# Nanobody swaps against a putative quinol monooxygenase

The target is a putative quinol monooxygenase from Bacillaceae.

Target sequence: MKYGLYGKLVAAEGKRTQLAEIMTNVASFMNEVEGCELYIVNQTDEEPDAICVFEVWKDAEAHQSSLSLETTRNLIAQAKPILEDVQRIHTLETVAGKGIN

Starting nanobody, numbered sequentially along the chain: EVQLVESGGGVVQPGGSLRLSCAASGSISGLLKAAWYRQAPGKQRELVALIRYSGSIKSADSVKGRFTISRVNAKDTVYLQMNSLRPEDTALYYCYMKDAPFFDPEHYWGQGTLVTVSS

Structure prediction before any mutation:
Amino acid sequence: MKYGLYGKLVAAEGKRTQLAEIMTNVASFMNEVEGCELYIVNQTDEEPDAICVFEVWKDAEAHQSSLSLETTRNLIAQAKPILEDVQRIHTLETVAGKGIN
Amino acid sequence: EVQLVESGGGVVQPGGSLRLSCAASGSISGLLKAAWYRQAPGKQRELVALIRYSGSIKSADSVKGRFTISRVNAKDTVYLQMNSLRPEDTALYYCYMKDAPFFDPEHYWGQGTLVTVSS
Repeated sequence: MKYGLYGKLVAAEGKRTQLAEIMTNVASFMNEVEGCELYIVNQTDEEPDAICVFEVWKDAEAHQSSLSLETTRNLIAQAKPILEDVQRIHTLETVAGKGIN
Repeated sequence: EVQLVESGGGVVQPGGSLRLSCAASGSISGLLKAAWYRQAPGKQRELVALIRYSGSIKSADSVKGRFTISRVNAKDTVYLQMNSLRPEDTALYYCYMKDAPFFDPEHYWGQGTLVTVSS
């Protein structure tokens, strides 16, 4: 079973656009990360400070390994000054999906 | 492994000042926020002050204008400057830190440092 994750980043007031730009770069980098199968960055008018992320990984180990990559760590460091909170909403066992292998 | 070490507690007269300090013994790569909580005998643990990595601060109404939370850039060290101390500030003060690298949250608590405000 594939490793799924739904999480939320809460930006500091007025900083969601800047956070979305950083997270766009994260998603672009994930194209180069083996084991990352889906990385979708979302925002909603219902939560004006939130960025919501859906992820699908080959397994939990592939996800954990990605956190150690220098590029991943540098992108995290760019986000931290404008973050109010980070929440793991669900850890998921991905059963099926269009757009994933 | 990360451990939080508090210091700076002690006995002080009303109107006095103390500065509490909290340092992480290991590296925290995703530190989001840090806080001080306190617990007086027979009472519930309560938030005193909180600082986020972004620099935003939240303080309890009972300590606003008297207590200031701060952190040191480049270190995972957090301070609580306590001025104009009152007997009701007597409590065990706990340091708290939240580390959350990309949706993998960890919560750290110190063992506490005692503050006694008495004549």

Every structure and effect here is a model's prediction, untested by experiment.

## 1. L32E/S54F/F102D

Any binding penalty from L32E/S54F/F102D?

Result: Yes, a predicted penalty. The variant cannot be placed reliably on the target. In the starting binder, CDR1's L32 lies against target L83, D85 and V86, CDR2's S54 hydrogen-bonds to target E84, and CDR3's F102 meets target V26, L67 and I76. Putting negative charges into largely nonpolar sites is a plausible cause, though no single swap can be blamed.

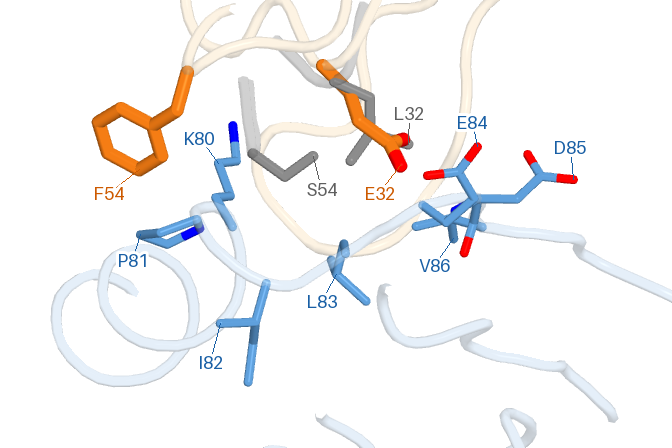
L32E and S54F beside target K80 through V86, with old side chains gray, new ones orange and target residues blue. In every panel, a dashed line is a polar contact in that particular model; the text goes by what most predictions agree on, which may be fewer bonds.

## 2. A100W

Gain, loss or no change from A100W?

Result: Essentially no predicted change. The binder's CDR3 alanine touches target V86, while tryptophan also reaches L9, I76, A79 and L83. This hydrophobic patch appears to have room for a large ring, but the added contact brings no clear advantage, so A100 stays.

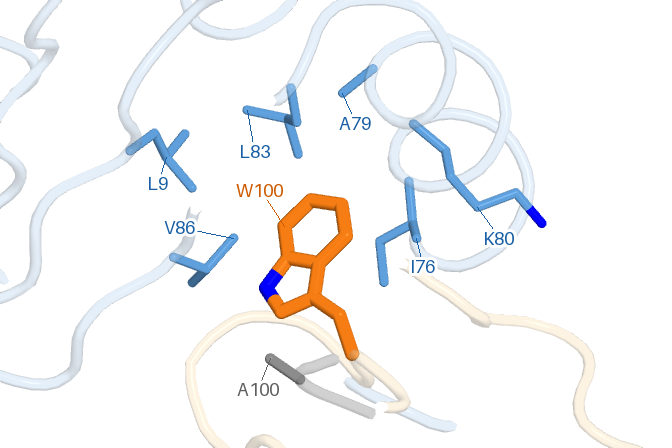
A100W with target L9, I76, A79, K80, L83 and V86.

## 3. P105I

Does P105I compromise recognition of the target?

Result: No, predicted recognition improves greatly. The CDR3 proline only grazes target R88, whereas isoleucine lies along the strand at V86, Q87 and R88. A branched hydrophobic side chain probably covers this surface better, and removing proline may let the loop settle. Binder P101 gains contact with target I76 and binder F102 with target L75, although binder S29 loses its backbone hydrogen bond to target K80. This becomes the running best.

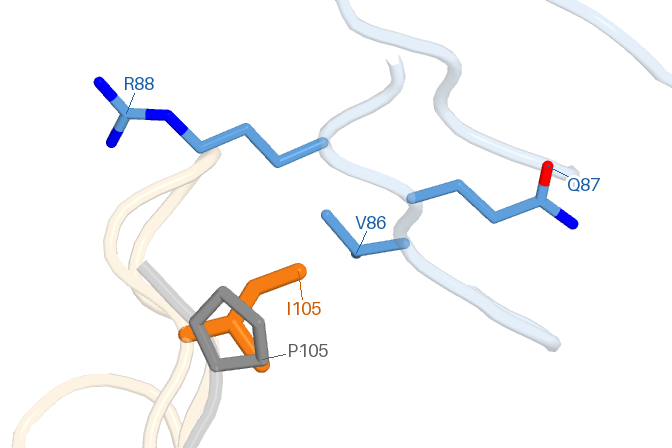
P105I with target V86, Q87 and R88.

## 4. S29E/L31M/Y53D

How does S29E/L31M/Y53D affect this binder compared with the running best?

Result: It probably underperforms. In CDR1, E29 forms a salt bridge with target R73 that serine lacked, and M31 brushes target K80 much as leucine did. In CDR2, Y53 covers target K80 and P81, but aspartate keeps only K80. Losing the ring may outweigh the new charge pair.

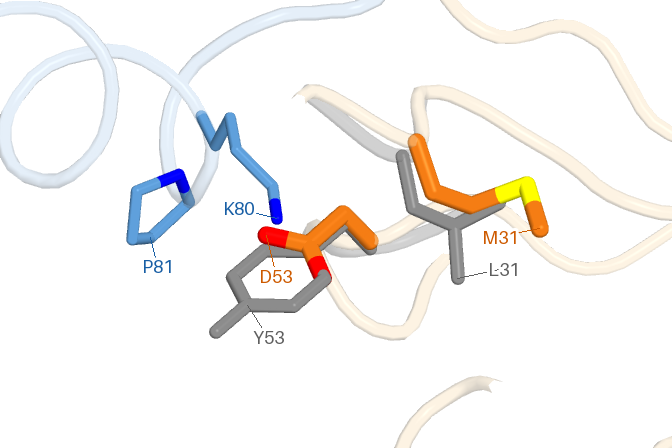
Y53D and L31M with target K80 and P81.

## 5. L31R/L32Y/Y53L

How does the L31R/L32Y/Y53L variant fare against the target compared with the running best?

Result: It is predicted to fare much worse, with no dependable bound arrangement. Binder R31 could bring positive charge near target K80, tyrosine may crowd L32's place on target L83, D85 and V86, and Y53L removes the ring from target K80 and P81. Any of these could contribute.

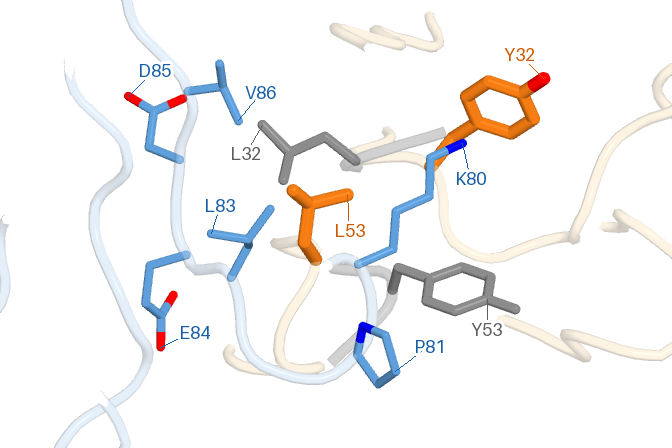
L32Y and Y53L with target K80, P81 and L83 through V86.

## 6. F102K/F103W/I105W

Is there a binding penalty from F102K/F103W/I105W?

Result: Yes, a large one is predicted. The model finds no convincing way to dock this variant. In the running best, F102 nestles among target helix residues M23, V26, T72, L75 and I76, while F103 and I105 lie on the target's strands. Lysine would bring charge into a greasy pocket, and the tryptophans may overfill their sites.

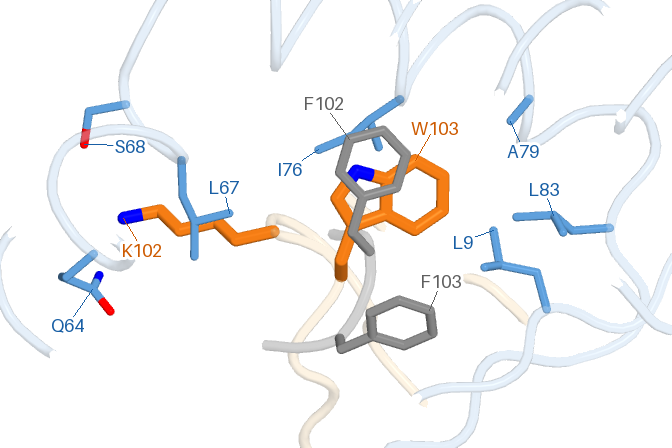
F103W and F102K with target residues including L9, L67, I76 and L83.

## 7. S29I/S54R/F103I

Gain, loss or no change from S29I/S54R/F103I?

Result: A predicted loss. Binder I29 reaches target R73, and binder R54 adds a salt bridge to target E84 and a hydrogen bond to P81's backbone. In CDR3, however, I103 gives up phenylalanine's contacts with target V86 through R88, including the backbone hydrogen bond to R88, while picking up Y6 and E55. That shift may cost more than the additions return.

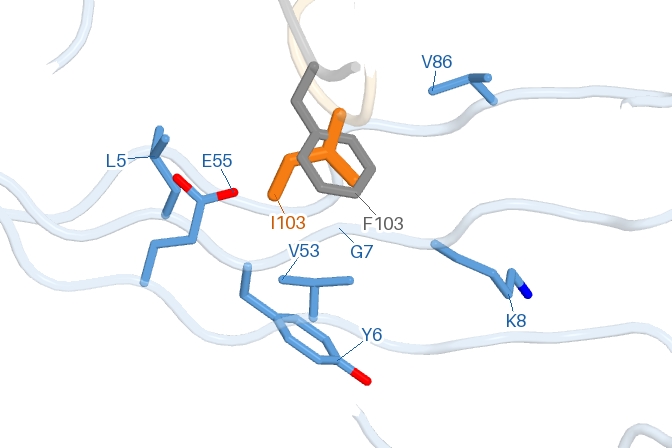
F103I with target L5 through K8, V53, E55 and V86.

## 8. S29R/S56G/F102L

Does S29R/S56G/F102L compromise recognition of the target?

Result: No, predicted recognition is about the same. Binder R29 only skims the target, and S56G removes a hydrogen bond to target E84. Leucine at binder position 102 keeps target M23 and I76 and adds L67, but loses V26, T72 and L75. The pocket seems to tolerate a smaller hydrophobic residue in this combination. The running best stands.

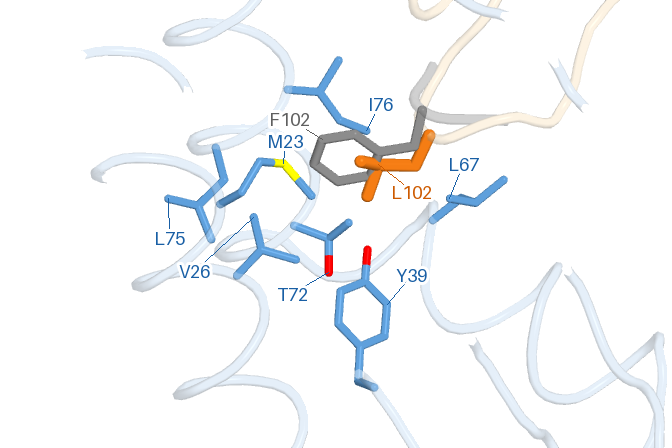
F102L with target residues including M23, V26, L67 and I76.

## 9. P101I

What does P101I do to this binder relative to the running best?

Result: It probably outperforms the running best, and replaces it. Proline and isoleucine both touch target I76, so the direct contact explains little. Elsewhere, binder L31 gains a backbone hydrogen bond to target K80, and binder F102 loses target L75. Freeing CDR3 from proline's constraint may allow a better fit.

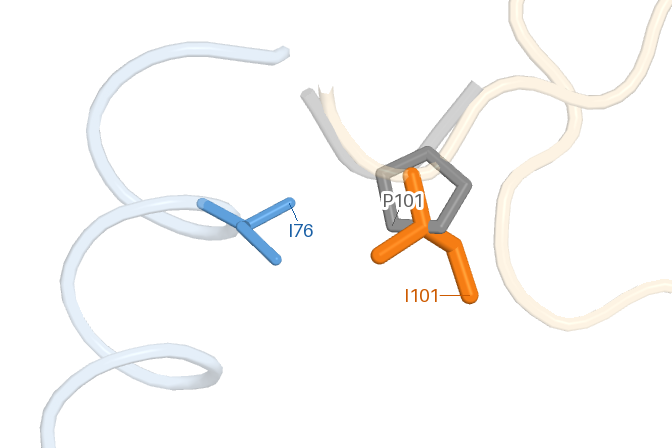
P101I with target I76.

## 10. K33R/F103L/H107E

How does K33R/F103L/H107E fare against the target next to the running best?

Result: It is predicted to fare better. In CDR1, R33 keeps lysine's salt bridge to target D85 and adds a hydrogen bond to E84's backbone, while binder R52 loses its own bond to that backbone. Binder L103 retains only target G7 and the backbone hydrogen bond to R88, suggesting that phenylalanine's broad coverage is dispensable. Binder position 107 makes no lasting contact before or after.

Target K80 trades its hydrogen bond with binder L31 for one with G30 and gains a salt bridge with binder D99. The credit cannot be divided among the swaps, and all three carry forward.

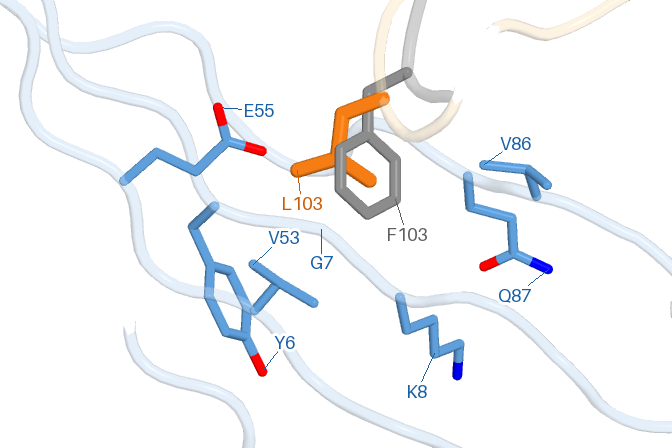
F103L with target Y6, G7, K8, V53, E55, V86 and Q87.

## 11. Y53L

Any binding penalty from Y53L?

Result: Yes, the model predicts one. Leucine still touches target K80 but loses P81. Aromatic rings stack well against proline, which probably explains why another hydrophobic side chain is not enough here.

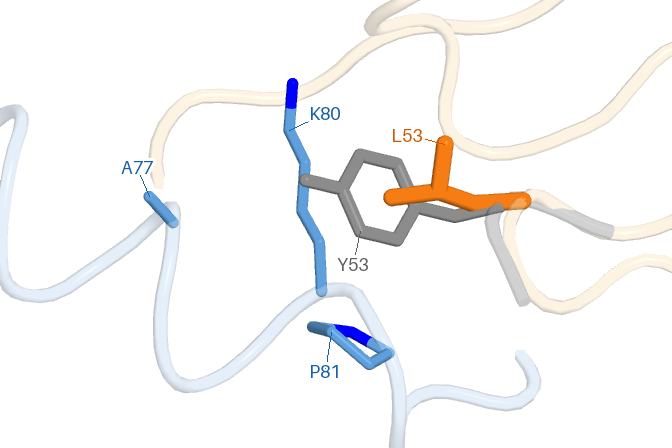
Y53L with target A77, K80 and P81.

## 12. A34M/R52I/E106T

Gain, loss or no change from A34M/R52I/E106T?

Result: A predicted gain, giving a new running best. In CDR2, I52 still rests against target E84 but gives up arginine's salt bridge, and binder K58 now pairs with E84 instead. This may be a better division of packing and charge. Binder positions 34 and 106 have no stable target contact before or after, though indirect effects are possible.

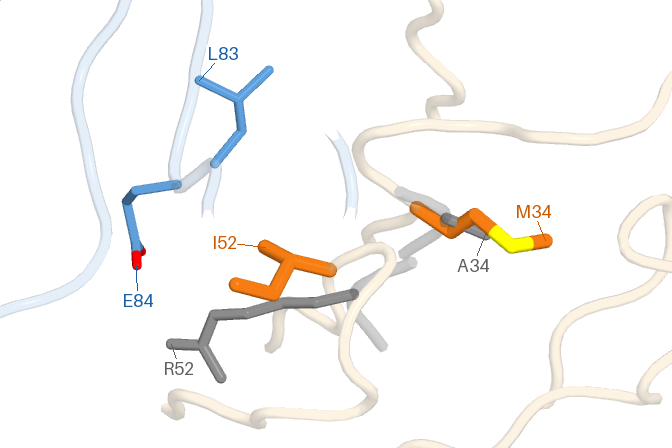
R52I and A34M with target L83 and E84.

## 13. R33Y

Does R33Y compromise recognition of the target?

Result: Yes, predicted recognition suffers. Arginine forms a salt bridge with target D85 and a hydrogen bond to E84's backbone, while tyrosine makes only glancing contact with either. This acidic stretch appears to want a long, positively charged partner.

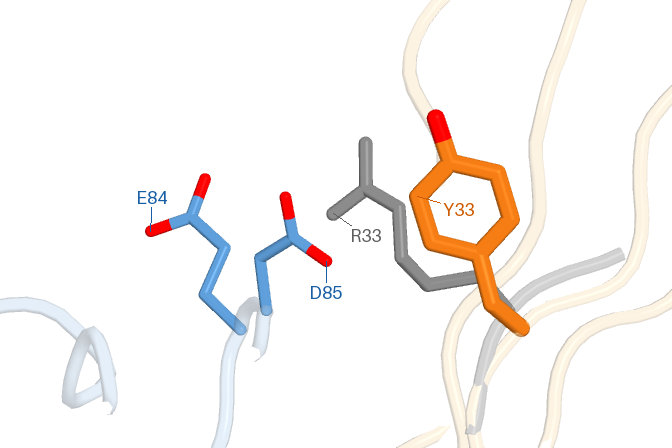
R33Y with target E84 and D85.

## 14. D99F/A100L/I105R

How does D99F/A100L/I105R affect this binder compared with the running best?

Result: It probably underperforms by a wide margin, and its position on the target is uncertain. D99F removes the salt bridge to target K80, and I105R puts a positive charge by target R88. A100L is a less obvious suspect, since tryptophan was tolerated there in an earlier design.

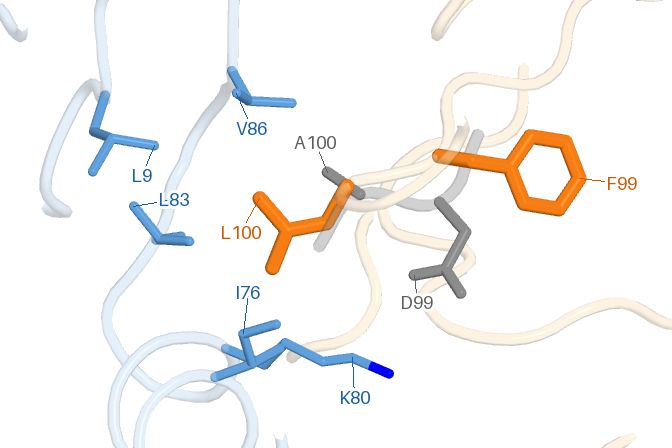
A100L and D99F with target L9, I76, K80, L83 and V86.

## 15. G30R/Y53P/K98V

How does the G30R/Y53P/K98V variant fare compared with the running best?

Result: It is predicted to fare far worse. Binder R30 hydrogen-bonds to the backbone of target K80 and L83, but P53 leaves target K80 and P81 for E84. K98V, in CDR3, removes a salt bridge to target D85 and a hydrogen bond to V86's backbone. Binder R33, I52 and K58 also lose contacts with target E84, and new hydrogen bonds from binder S54 apparently cannot compensate.

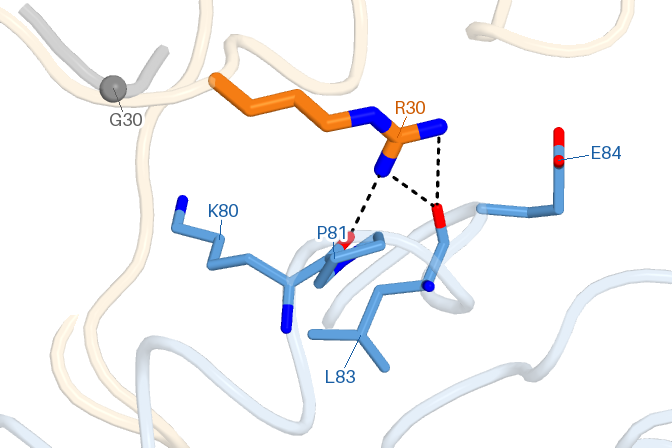
G30R with target K80, P81, L83 and E84.

## 16. I52M

Is there a binding penalty from I52M?

Result: Yes, a penalty is predicted. Methionine touches target E84 as isoleucine does, but binder K58 loses its salt bridge to E84 and binder R33 no longer packs against target D85. The more compact isoleucine may hold its neighbors in better positions.

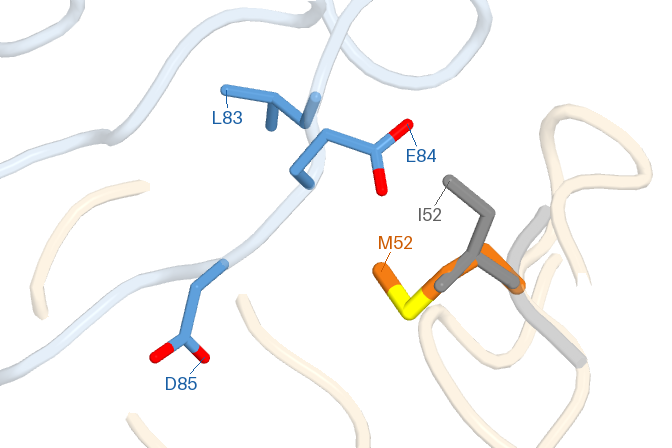
I52M with target L83, E84 and D85.

## 17. L50P

Gain, loss or no change from L50P?

Result: A large predicted loss. Binder L50 scarcely reaches target E84 and proline makes no lasting contact, so the effect is probably indirect. Proline may distort the strand leading into CDR2. Binder R33 also switches its salt bridge from target D85 to E84.

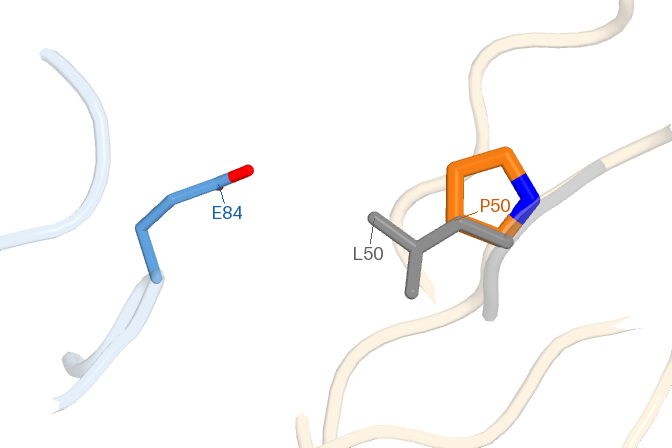
L50P with target E84.

## 18. I52A/Y53R/F102L

Does I52A/Y53R/F102L compromise recognition of the target?

Result: Yes, in the prediction it does. Binder A52 still touches target E84, but R53 loses target P81, and L102 keeps only M23 and I76 of the target's pocket. Binder S56 gains a hydrogen bond to target E84, while binder R33 and K58 lose their bonds to it. F102L was tolerated in an earlier combination, so the CDR2 swaps may matter more.

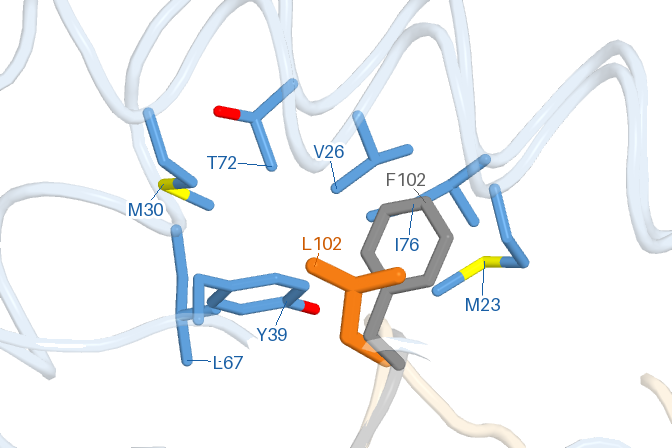
F102L with target residues including M23, V26, M30 and I76.

## The overall best

The best design is variant 12, which carries K33R/A34M/R52I/P101I/F103L/P105I/E106T/H107E. It is predicted to bind far better than the starting nanobody, with a confidently modelled interface.

Final sequence: EVQLVESGGGVVQPGGSLRLSCAASGSISGLLRMAWYRQAPGKQRELVALIIYSGSIKSADSVKGRFTISRVNAKDTVYLQMNSLRPEDTALYYCYMKDAIFLDITEYWGQGTLVTVSS

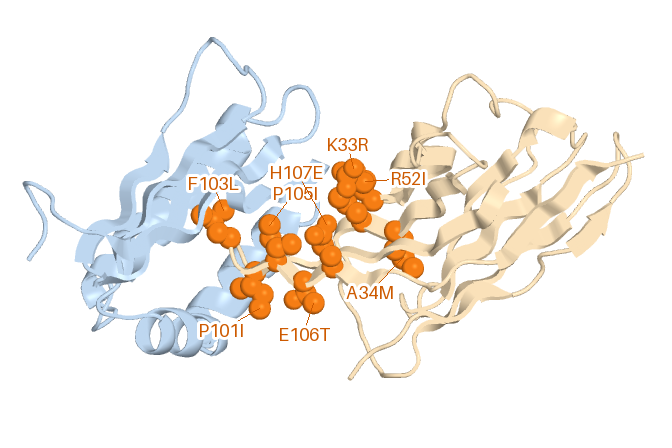
The final complex, with the target pale blue, the binder pale orange and side chains that differ from the start as orange spheres.

## What this target wants

The predictions favor a hydrophobic CDR3. Binder F102 fills the pocket lined by target L9, M23, V26, T72, L75 and I76, and L103 meets target L5 and G7 while keeping a backbone hydrogen bond to R88. Isoleucine beats proline at binder positions 101 and 105, especially at 105, where it covers target V86 through R88.

Around that core, the predictions favor complementary charges: binder R33 and K98 for target D85, binder K58 for target E84, and binder D99 for target K80. They also favor binder Y53 over target K80 and P81, I52 against target E84, and retaining L32 on target L83, D85 and V86.

The predictions argue against proline at binder position 50, losing the positive charge at 33 and losing the ring at 53. Charged residues at 102 or 105 also look risky, though they appear only alongside other swaps. Extra contact alone, as with A100W, need not improve predicted binding.